Shaping a nanobody against the toxin RelE

How does a protein grip a surface where oily side chains lie among charges of both signs? The site on the archaeal addiction module toxin RelE poses that problem across a strand and neighbouring helices. A binder has to cover hydrocarbon while leaving the polar groups with partners or water. Every structure and outcome here is a model's prediction, and experiments might show something different.

The target: MSWSVELTERAFRDLGSLDPVVGRRVVAKLEEAAGNPSRFFARLVGSDEFRMRVGDYRVLAILAHEMKVIVVARIEHRSRVYARR

The starting nanobody: EVQLLESGGGLVQAGDSLRLSCAASGRIDEDYVVGWFRQAPGKEREFVAAILPGTSIRYYADSVKGRFTISRDNAKNTVYLQMNSLKPEDTAIYYCAAVRFNDGPGPDEAEAYDYWGQGTQVTVSS

A model of the two together, with the target as the first chain:
Amino acid sequence: MSWSVELTERAFRDLGSLDPVVGRRVVAKLEEAAGNPSRFFARLVGSDEFRMRVGDYRVLAILAHEMKVIVVARIEHRSRVYARR
Amino acid sequence: EVQLLESGGGLVQAGDSLRLSCAASGRIDEDYVVGWFRQAPGKEREFVAAILPGTSIRYYADSVKGRFTISRDNAKNTVYLQMNSLKPEDTAIYYCAAVRFNDGPGPDEAEAYDYWGQGTQVTVSS
Repeated sequence: MSWSVELTERAFRDLGSLDPVVGRRVVAKLEEAAGNPSRFFARLVGSDEFRMRVGDYRVLAILAHEMKVIVVARIEHRSRVYARR
Repeated sequence: EVQLLESGGGLVQAGDSLRLSCAASGRIDEDYVVGWFRQAPGKEREFVAAILPGTSIRYYADSVKGRFTISRDNAKNTVYLQMNSLKPEDTAIYYCAAVRFNDGPGPDEAEAYDYWGQGTQVTVSS
């Protein structure tokens, strides 16, 4: 059974602020992930949140298994952390 | 061009369910966000729910979350609003609206939408 995807207010605004091409890629990948979330989302170490990559962006979500809902918390550009190396 | 026609409104009692339909005459499946708004007498039009292009991605106003479900049937080019556990506060004219994805302000704002239906009345008595 396919999952549904629900956006938080933050995620909704994040999605609307993306370049249109990137936004469409995020939507398409979320639609695909709704069919099999575990193939697309990986849990972040030390967190309840899961991450899915879309190009240079990441989609952060909670997977509510009981209700089969992907709750998207935010969409962020990959961190450019810098390393002291 | 897109034309939208709502149906399914009516008079029901608190606790009842009702399903609204928004039939579209133009293709809305790949490019359009479809939203539901409502307006009670003497109040501003308020956002209810939106479904993004495709069938799975939805956003809800806090006041309806857990009670209302928006869905889309692309074969019929129709968007639905399933309203459960209705309350007198849900009484309003319900409008569906459509806009191309990323074509304006956020989709929870009425100003973002280019196409509007005529509205269908929902009345919930206690």

Numbering is sequential along each chain, with no antibody scheme. At the start, the binder's CDR2 loop lies along the target's strand, where Arg58 pairs backbones with Val5 and Leu7. In the binder's CDR3, Phe101 rests on the target's Leu15, Gly23, Arg24 and Val27. Each round makes substitutions in the template, the best design so far, and is judged against it.

Round 1. True or false: the L52I/Y59L/N102D variant is predicted to bind less tightly than the starting design.

Result: False; it is predicted to bind more tightly, and becomes the template. In CDR2, Ile52 keeps the target's Leu7 and trades Leu15 for Phe12 and Val27. Leu59 stays on Leu7 and Phe12, giving up the tyrosine's contacts with polar Thr8 and Glu9. In CDR3, position 102 leaves the target's Pro20 for a salt bridge with Arg24. Better-matched packing and charge pairing could both contribute, but this round cannot separate them.

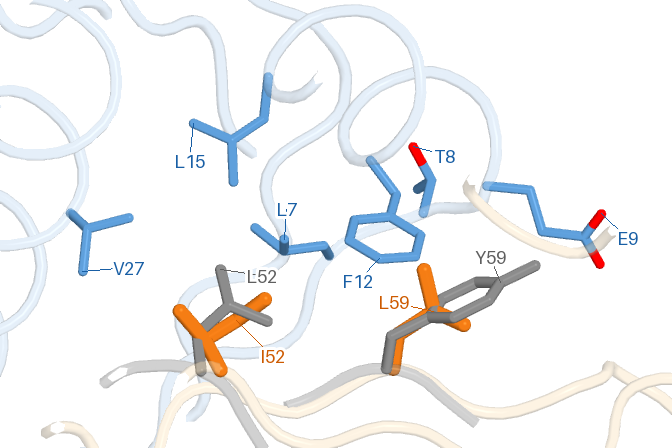
Y59L and L52I near the target's Leu7, Phe12, Leu15 and Val27, with old side chains gray, new ones orange and target residues blue. The close-ups each come from a single predicted structure, whose polar contacts are dashed; the description keeps to bonds found in a majority of the models.

Round 2. If the template takes T55S, does the modelled binder hold the target more firmly?

Result: Yes, more firmly in the model, and Ser55 is carried forward. Threonine at this CDR2 position touches the target's Val27 and Glu31, whereas serine keeps only Glu31. The binder's Leu59 also picks up Glu9. Perhaps threonine's branching methyl group sits awkwardly against the helix.

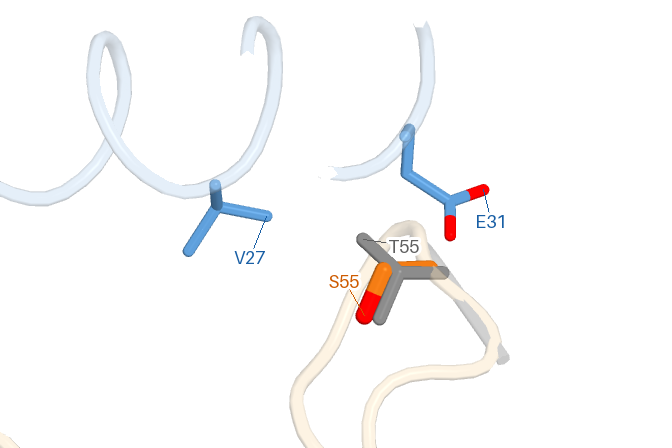
T55S beside the target's Val27 and Glu31.

Round 3. Rate S55Q/P105N/G106V for predicted binding: helps, hurts or neutral?

Result: It hurts badly, and the template stands. Gln55 makes a hydrogen bond involving backbone with the target's Glu31. In CDR3, Asn105 grazes Gly16 as proline does, and Val106 reaches Arg13. Elsewhere, the binder's Val33 loses Phe12 and Ile52 loses Leu7. Replacing both proline and glycine may reshape the loop, though no one substitution can be blamed.

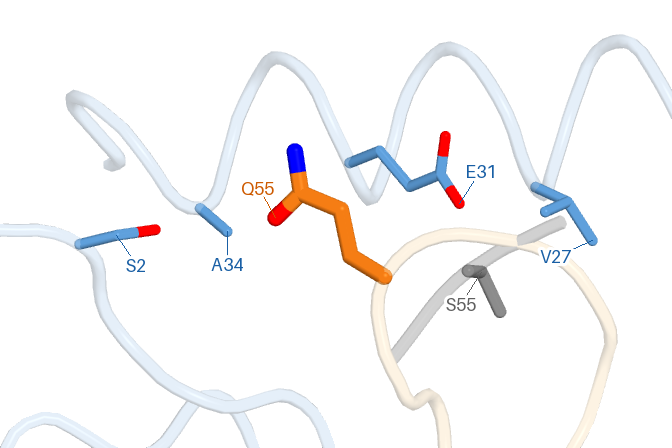
S55Q with the target's Val27, Glu31 and Ala34.

Round 4. Is predicted binding gained or reduced with V99R?

Result: Gained, and this variant is the new template. Val99 in CDR3 has no lasting contact with the target, but arginine reaches Phe12. Its long chain and flat, charged tip are well suited to an aromatic ring. The pose also shifts: the binder's Phe101 gains Phe12 and Gly16, and Asp103 forms a backbone hydrogen bond with Gly16, while Glu30 and Asp31 in CDR1 release the target's Arg24. The benefit may come from this whole reseating.

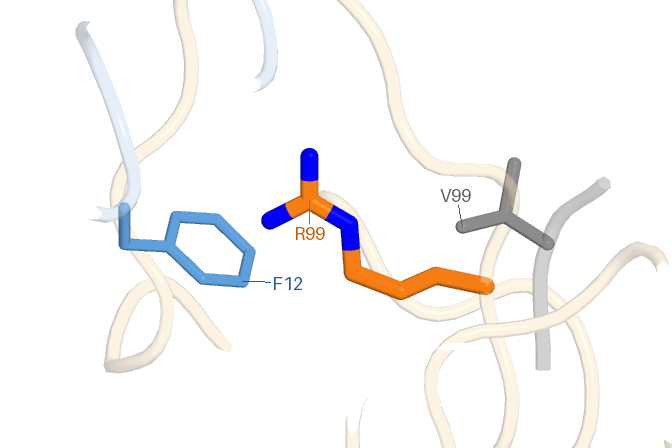
V99R beside the target's Phe12.

Round 5. Is predicted binding preserved, improved or reduced following R58K?

Result: Preserved, and the template keeps arginine. Either residue pairs with the target's Val5 and Leu7 backbone to backbone. Those hydrogen bonds need no particular side chain, which probably explains why one long, positive residue can stand in for another.

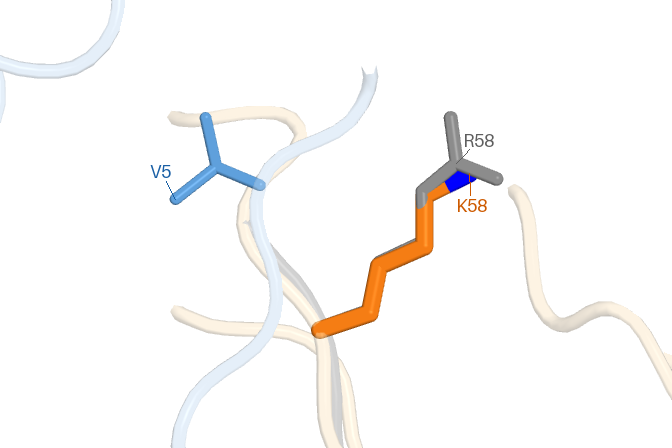
R58K beside the target's Val5.

Round 6. True or false: the L59Y variant is predicted to bind less tightly than the template.

Result: True, far less tightly, so Leu59 stays. Leucine lies against the target's Leu7 and Phe12. Tyrosine keeps Leu7 but exchanges Phe12 for Thr8 and Glu9, and the binder's Pro107 loses Glu9. The longer, rigid ring seems a poor match for this nonpolar spot. With the substitution made alone, we can assign the loss to position 59.

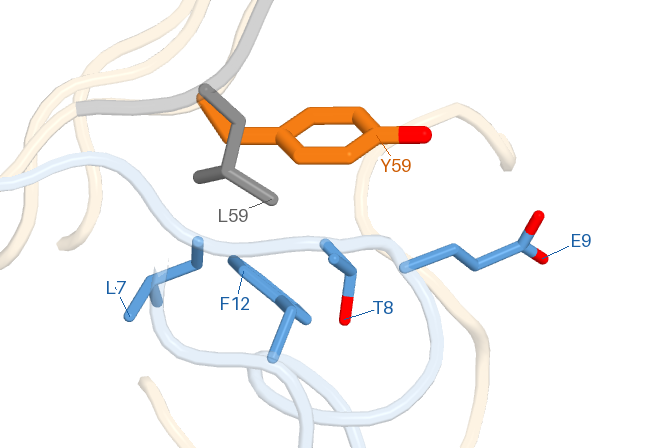
L59Y among the target's Leu7, Thr8, Glu9 and Phe12.

Round 7. With F101S/D102N/G106L, does the modelled binder hold on more firmly?

Result: No, much less firmly in the model, and the template is unchanged. Phe101 covers the target's Phe12, Leu15 and Gly16, while little serine makes no stable contact. Position 102 only brushes the target before and after, and Leu106 meets Arg13. The binder's Arg99 also loses Phe12, and Asp103 loses Gly16 and Ser17. Uncovering the hydrophobic patch is a plausible cause, although the substitutions act together.

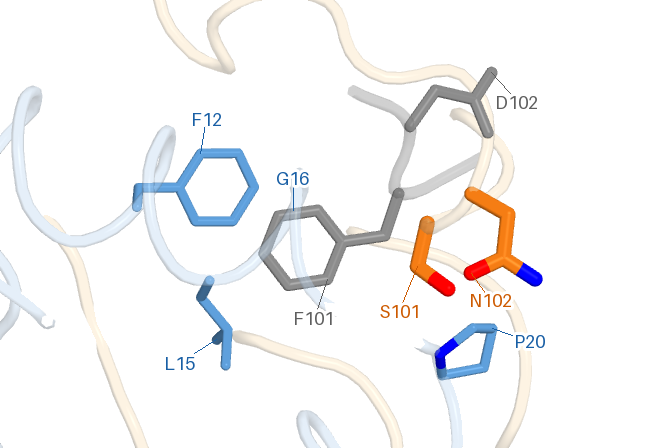
F101S and D102N near the target's Phe12, Leu15, Gly16 and Pro20.

Round 8. Rate I52V/F101I/P107I for predicted binding: helps, hurts or neutral?

Result: It hurts greatly, and none is kept. The model cannot place this variant reliably, so there are no new contacts to read. In the template, the binder's Ile52, Phe101 and Pro107 all touch the target's Phe12. Reshaping them together may dismantle the enclosure around that ring.

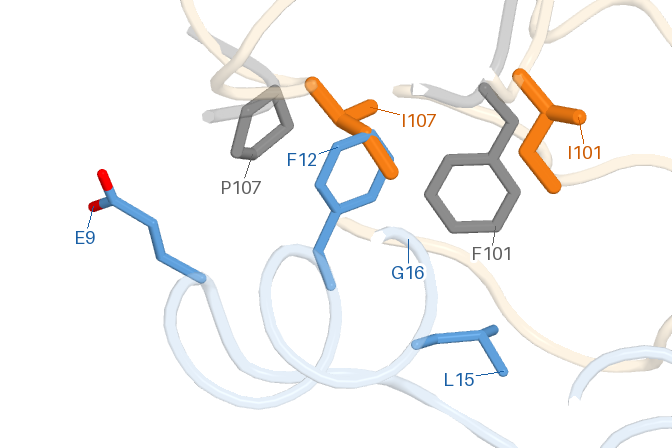
F101I and P107I, laid onto the earlier design's pose, with the target's Glu9, Phe12, Leu15 and Gly16.

Round 9. Is predicted binding gained or reduced with S55T/L59Y/D102Y?

Result: Sharply reduced, so the template stays. Thr55 presses on the target's Val27 and Glu31, and Tyr59 again abandons Phe12, as do the binder's Ile52 and Arg99. Tyr102, however, spreads over Gly16, Pro20 and Gly23 and hydrogen-bonds to the backbone of Arg24, where aspartate hardly reaches the target. Since L59Y is very costly alone, this outcome says little about its companions.

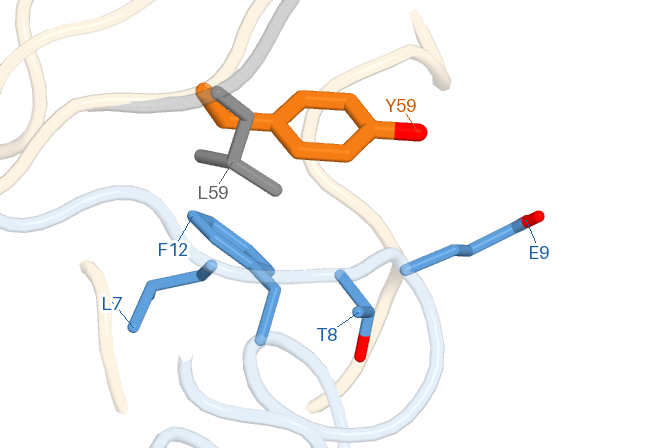
L59Y with the target's Leu7, Thr8, Glu9 and Phe12.

Round 10. Is predicted binding preserved, improved or reduced following L59W/F101K/D103Y?

Result: Greatly reduced, and the variant is set aside. No dependable pose emerges, so we can reason only from the old contacts. Tryptophan may be too bulky for leucine's place on the target's Leu7 and Phe12, and lysine puts a charge where phenylalanine covers hydrocarbon. Whether Tyr103 could keep the backbone bond to Gly16 is unknown.

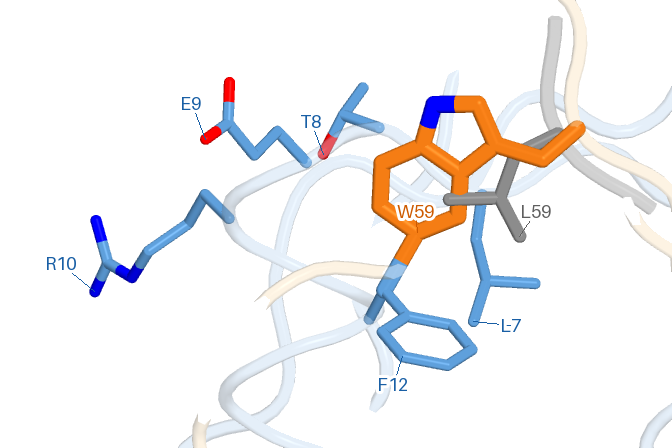
L59W near the target's Leu7, Glu9, Arg10 and Phe12.

Round 11. True or false: the D102Y/D103N/P105A variant is predicted to bind less tightly than the template.

Result: False; predicted binding is tighter, and the template takes all three. Where Asp102 only grazes the target's Gly16, Tyr102 lies across Gly16, Pro20, Gly23 and Arg24 and hydrogen-bonds to the Arg24 backbone. Glycines have no side chain, so they leave room for a flat ring close to the helix. Asn103 keeps the backbone bond to Gly16, the binder's Gly104 adds its own, and Ala105 remains peripheral. Tyrosine makes the most visible difference, but the credit belongs to the set.

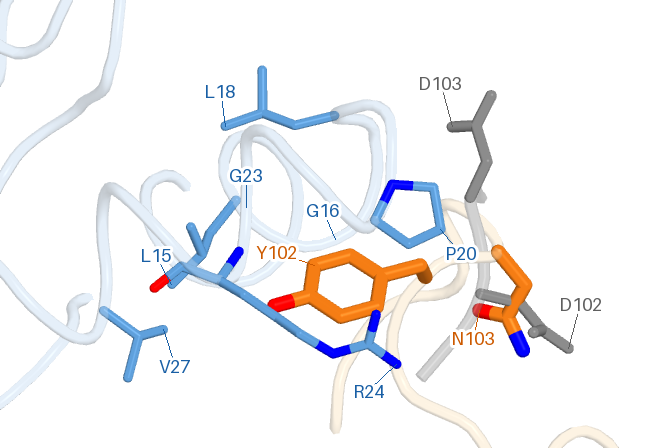
D102Y and D103N near the target's Gly16, Pro20, Gly23 and Arg24.

Round 12. With S55R/I57W/P107F, does the modelled binder hold on more firmly?

Result: No, far less firmly in the model, and the template holds. In it, Ile57 nestles among the target's Val5, Leu7, Val27 and Leu30, Ser55 touches Glu31, and Pro107 rests on Glu9 and Phe12. Every replacement is much larger, so crowding is a reasonable guess, but there is no trustworthy pose to check it against.

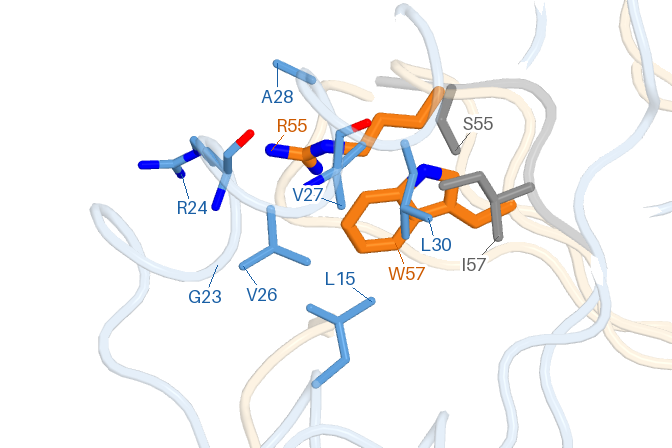
I57W and S55R, laid onto the earlier design's pose, with the target's Leu15, Arg24, Val27 and Leu30.

Round 13. Rate S55T for predicted binding: helps, hurts or neutral?

Result: It hurts, and serine stays. Threonine adds the target's Val27 to the Glu31 contact, and the binder's Tyr102 gains a hydrogen bond to the Gly23 backbone. The added contacts do not explain a loss, but the result agrees with round 2: a branch close to the backbone appears unwelcome here.

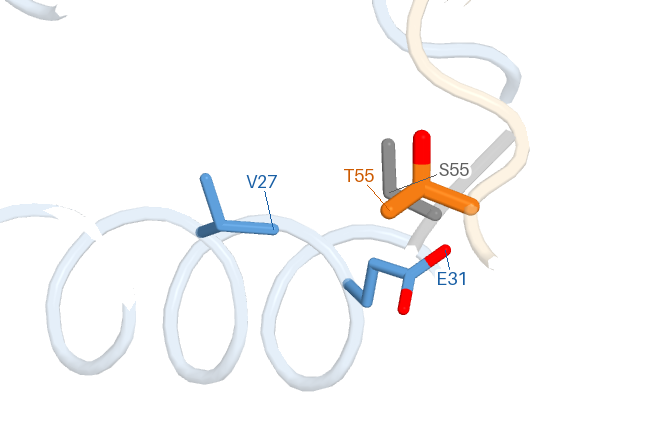
S55T beside the target's Val27 and Glu31.

Round 14. Is predicted binding gained or reduced with G106S?

Result: Neither; it is essentially unchanged, and glycine is retained. Gly106 only skims the target's Phe12 and Arg13, while serine settles against Arg13. Touching a flexible, charged side chain at the rim probably buries too little to matter.

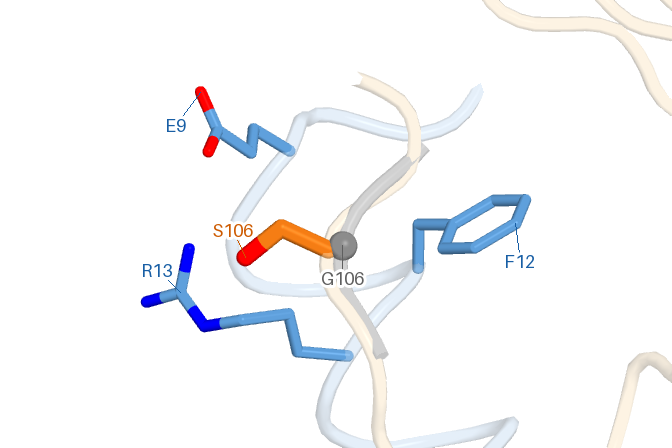
G106S near the target's Glu9, Phe12 and Arg13.

Round 15. Is predicted binding preserved, improved or reduced following F101L?

Result: Preserved, with Phe101 staying in the template. Leucine still covers the target's Phe12 and Leu15, though it drops Gly16, and the binder's Tyr102 now reaches Leu15 too. This suggests that position 101 supplies hydrophobic bulk and can do without an aromatic ring.

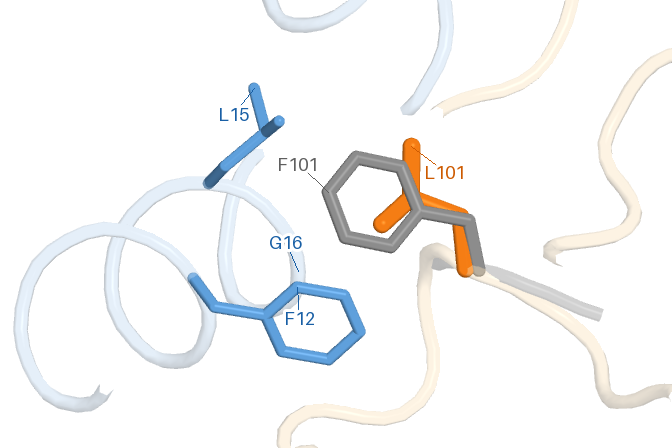
F101L against the target's Phe12, Leu15 and Gly16.

Round 16. True or false: the D31Q/F101K/Y102I variant is predicted to bind less tightly than the template.

Result: True, it is predicted to be weaker and is not kept. Position 31 in CDR1 gives up a faint contact with the target's Arg24. Lys101 finds no lasting partner, and Ile102 takes over Phe12, Leu15 and Gly16. That may partly compensate, but tyrosine's contacts with Pro20, Gly23 and Arg24 are gone, along with the backbone bond from the binder's Gly104 to Gly16.

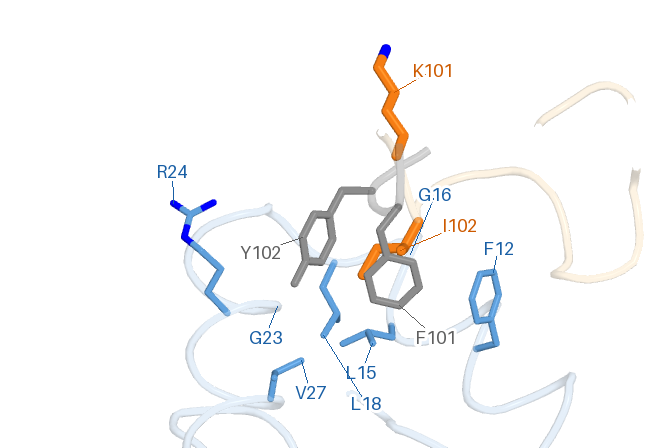
Y102I and F101K near the target's Phe12, Leu15, Gly16 and Arg24.

Round 17. With S55E, does the modelled binder hold on more firmly?

Result: No, about as firmly as before in the model, so Ser55 remains. Glutamate still touches the target's Glu31 and adds a hydrogen bond involving backbone. We might expect two acids to repel, but flexible side chains can keep their charges apart. Glutamate is larger than threonine, so the trouble with threonine is more likely shape than size.

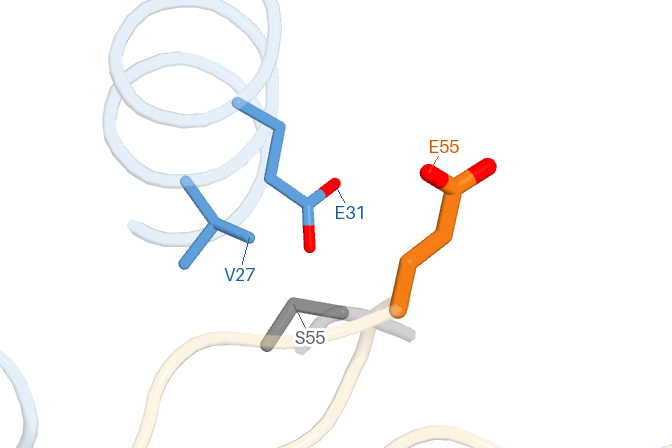
S55E beside the target's Val27 and Glu31.

Round 18. Rate S56R/I57M/G106E for predicted binding: helps, hurts or neutral?

Result: It hurts, and the template is kept. Arg56 preserves serine's backbone hydrogen bond to the target's Glu31, and Met57 meets the same Val5, Leu7, Val27 and Leu30 as isoleucine. Glu106 even forms a salt bridge with Arg13. The binder's Leu59 does slip off Leu7 and onto Glu9, which may matter, but the contacts give no clear explanation.

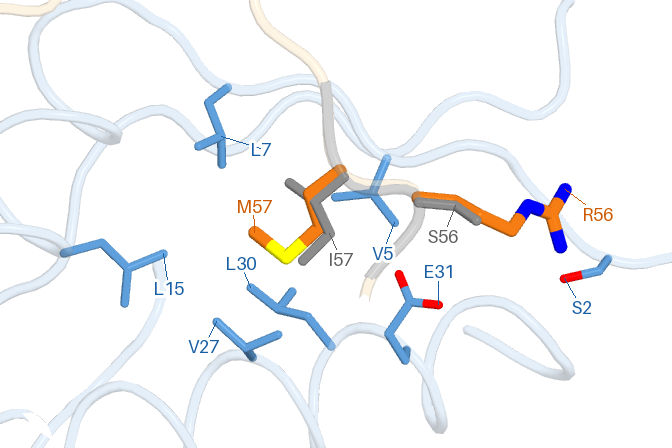
I57M and S56R near the target's Val5, Leu7, Val27, Leu30 and Glu31.

The best design overall is the template from round 11. It carries L52I/T55S/Y59L/V99R/N102Y/D103N/P105A relative to the start and is predicted to bind far better, with a confidently modelled interface.

Its sequence: EVQLLESGGGLVQAGDSLRLSCAASGRIDEDYVVGWFRQAPGKEREFVAAIIPGSSIRLYADSVKGRFTISRDNAKNTVYLQMNSLKPEDTAIYYCAARRFYNGAGPDEAEAYDYWGQGTQVTVSS

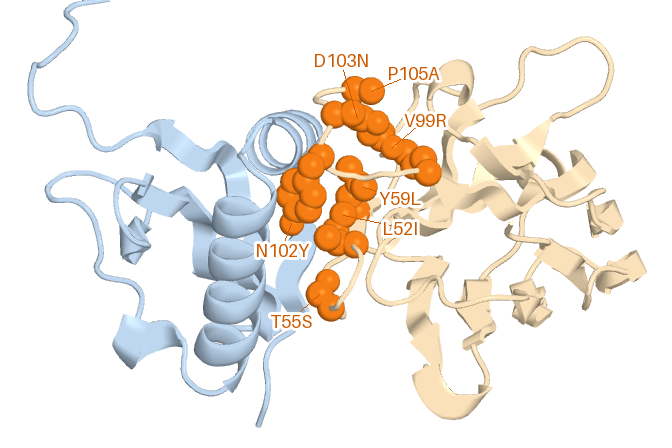
The whole final complex, with the target pale blue, the binder pale orange and side chains that differ from the start as orange spheres.

What, then, does this target want? The predictions favor enclosing its Phe12 with the binder's Val33, Ile52, Leu59, Arg99, Phe101 and Pro107. The clearest evidence is for leucine over tyrosine at 59 and arginine over valine at 99, while 101 accepts phenylalanine or leucine. Along the strand, the favored design seats Ile57 in the hydrophobic cluster around the target's Leu7 and pairs backbones through position 58, where arginine or lysine serves. Along the helix, it lays Tyr102 over the target's Gly16, Pro20 and Gly23, with backbone bonds to Gly16 from positions 103 and 104. At 55, unbranched serine or glutamate suits.

The predictions argue against threonine at 55 and tyrosine at 59. With less certainty, since these come only in combinations, they also argue against small polar or charged residues at 101 and much bulkier ones at 57, 59 and 107. Extra contact with the target's Arg13 from position 106 brings no evident predicted gain, so the priority is a close fit around Phe12 and Leu7.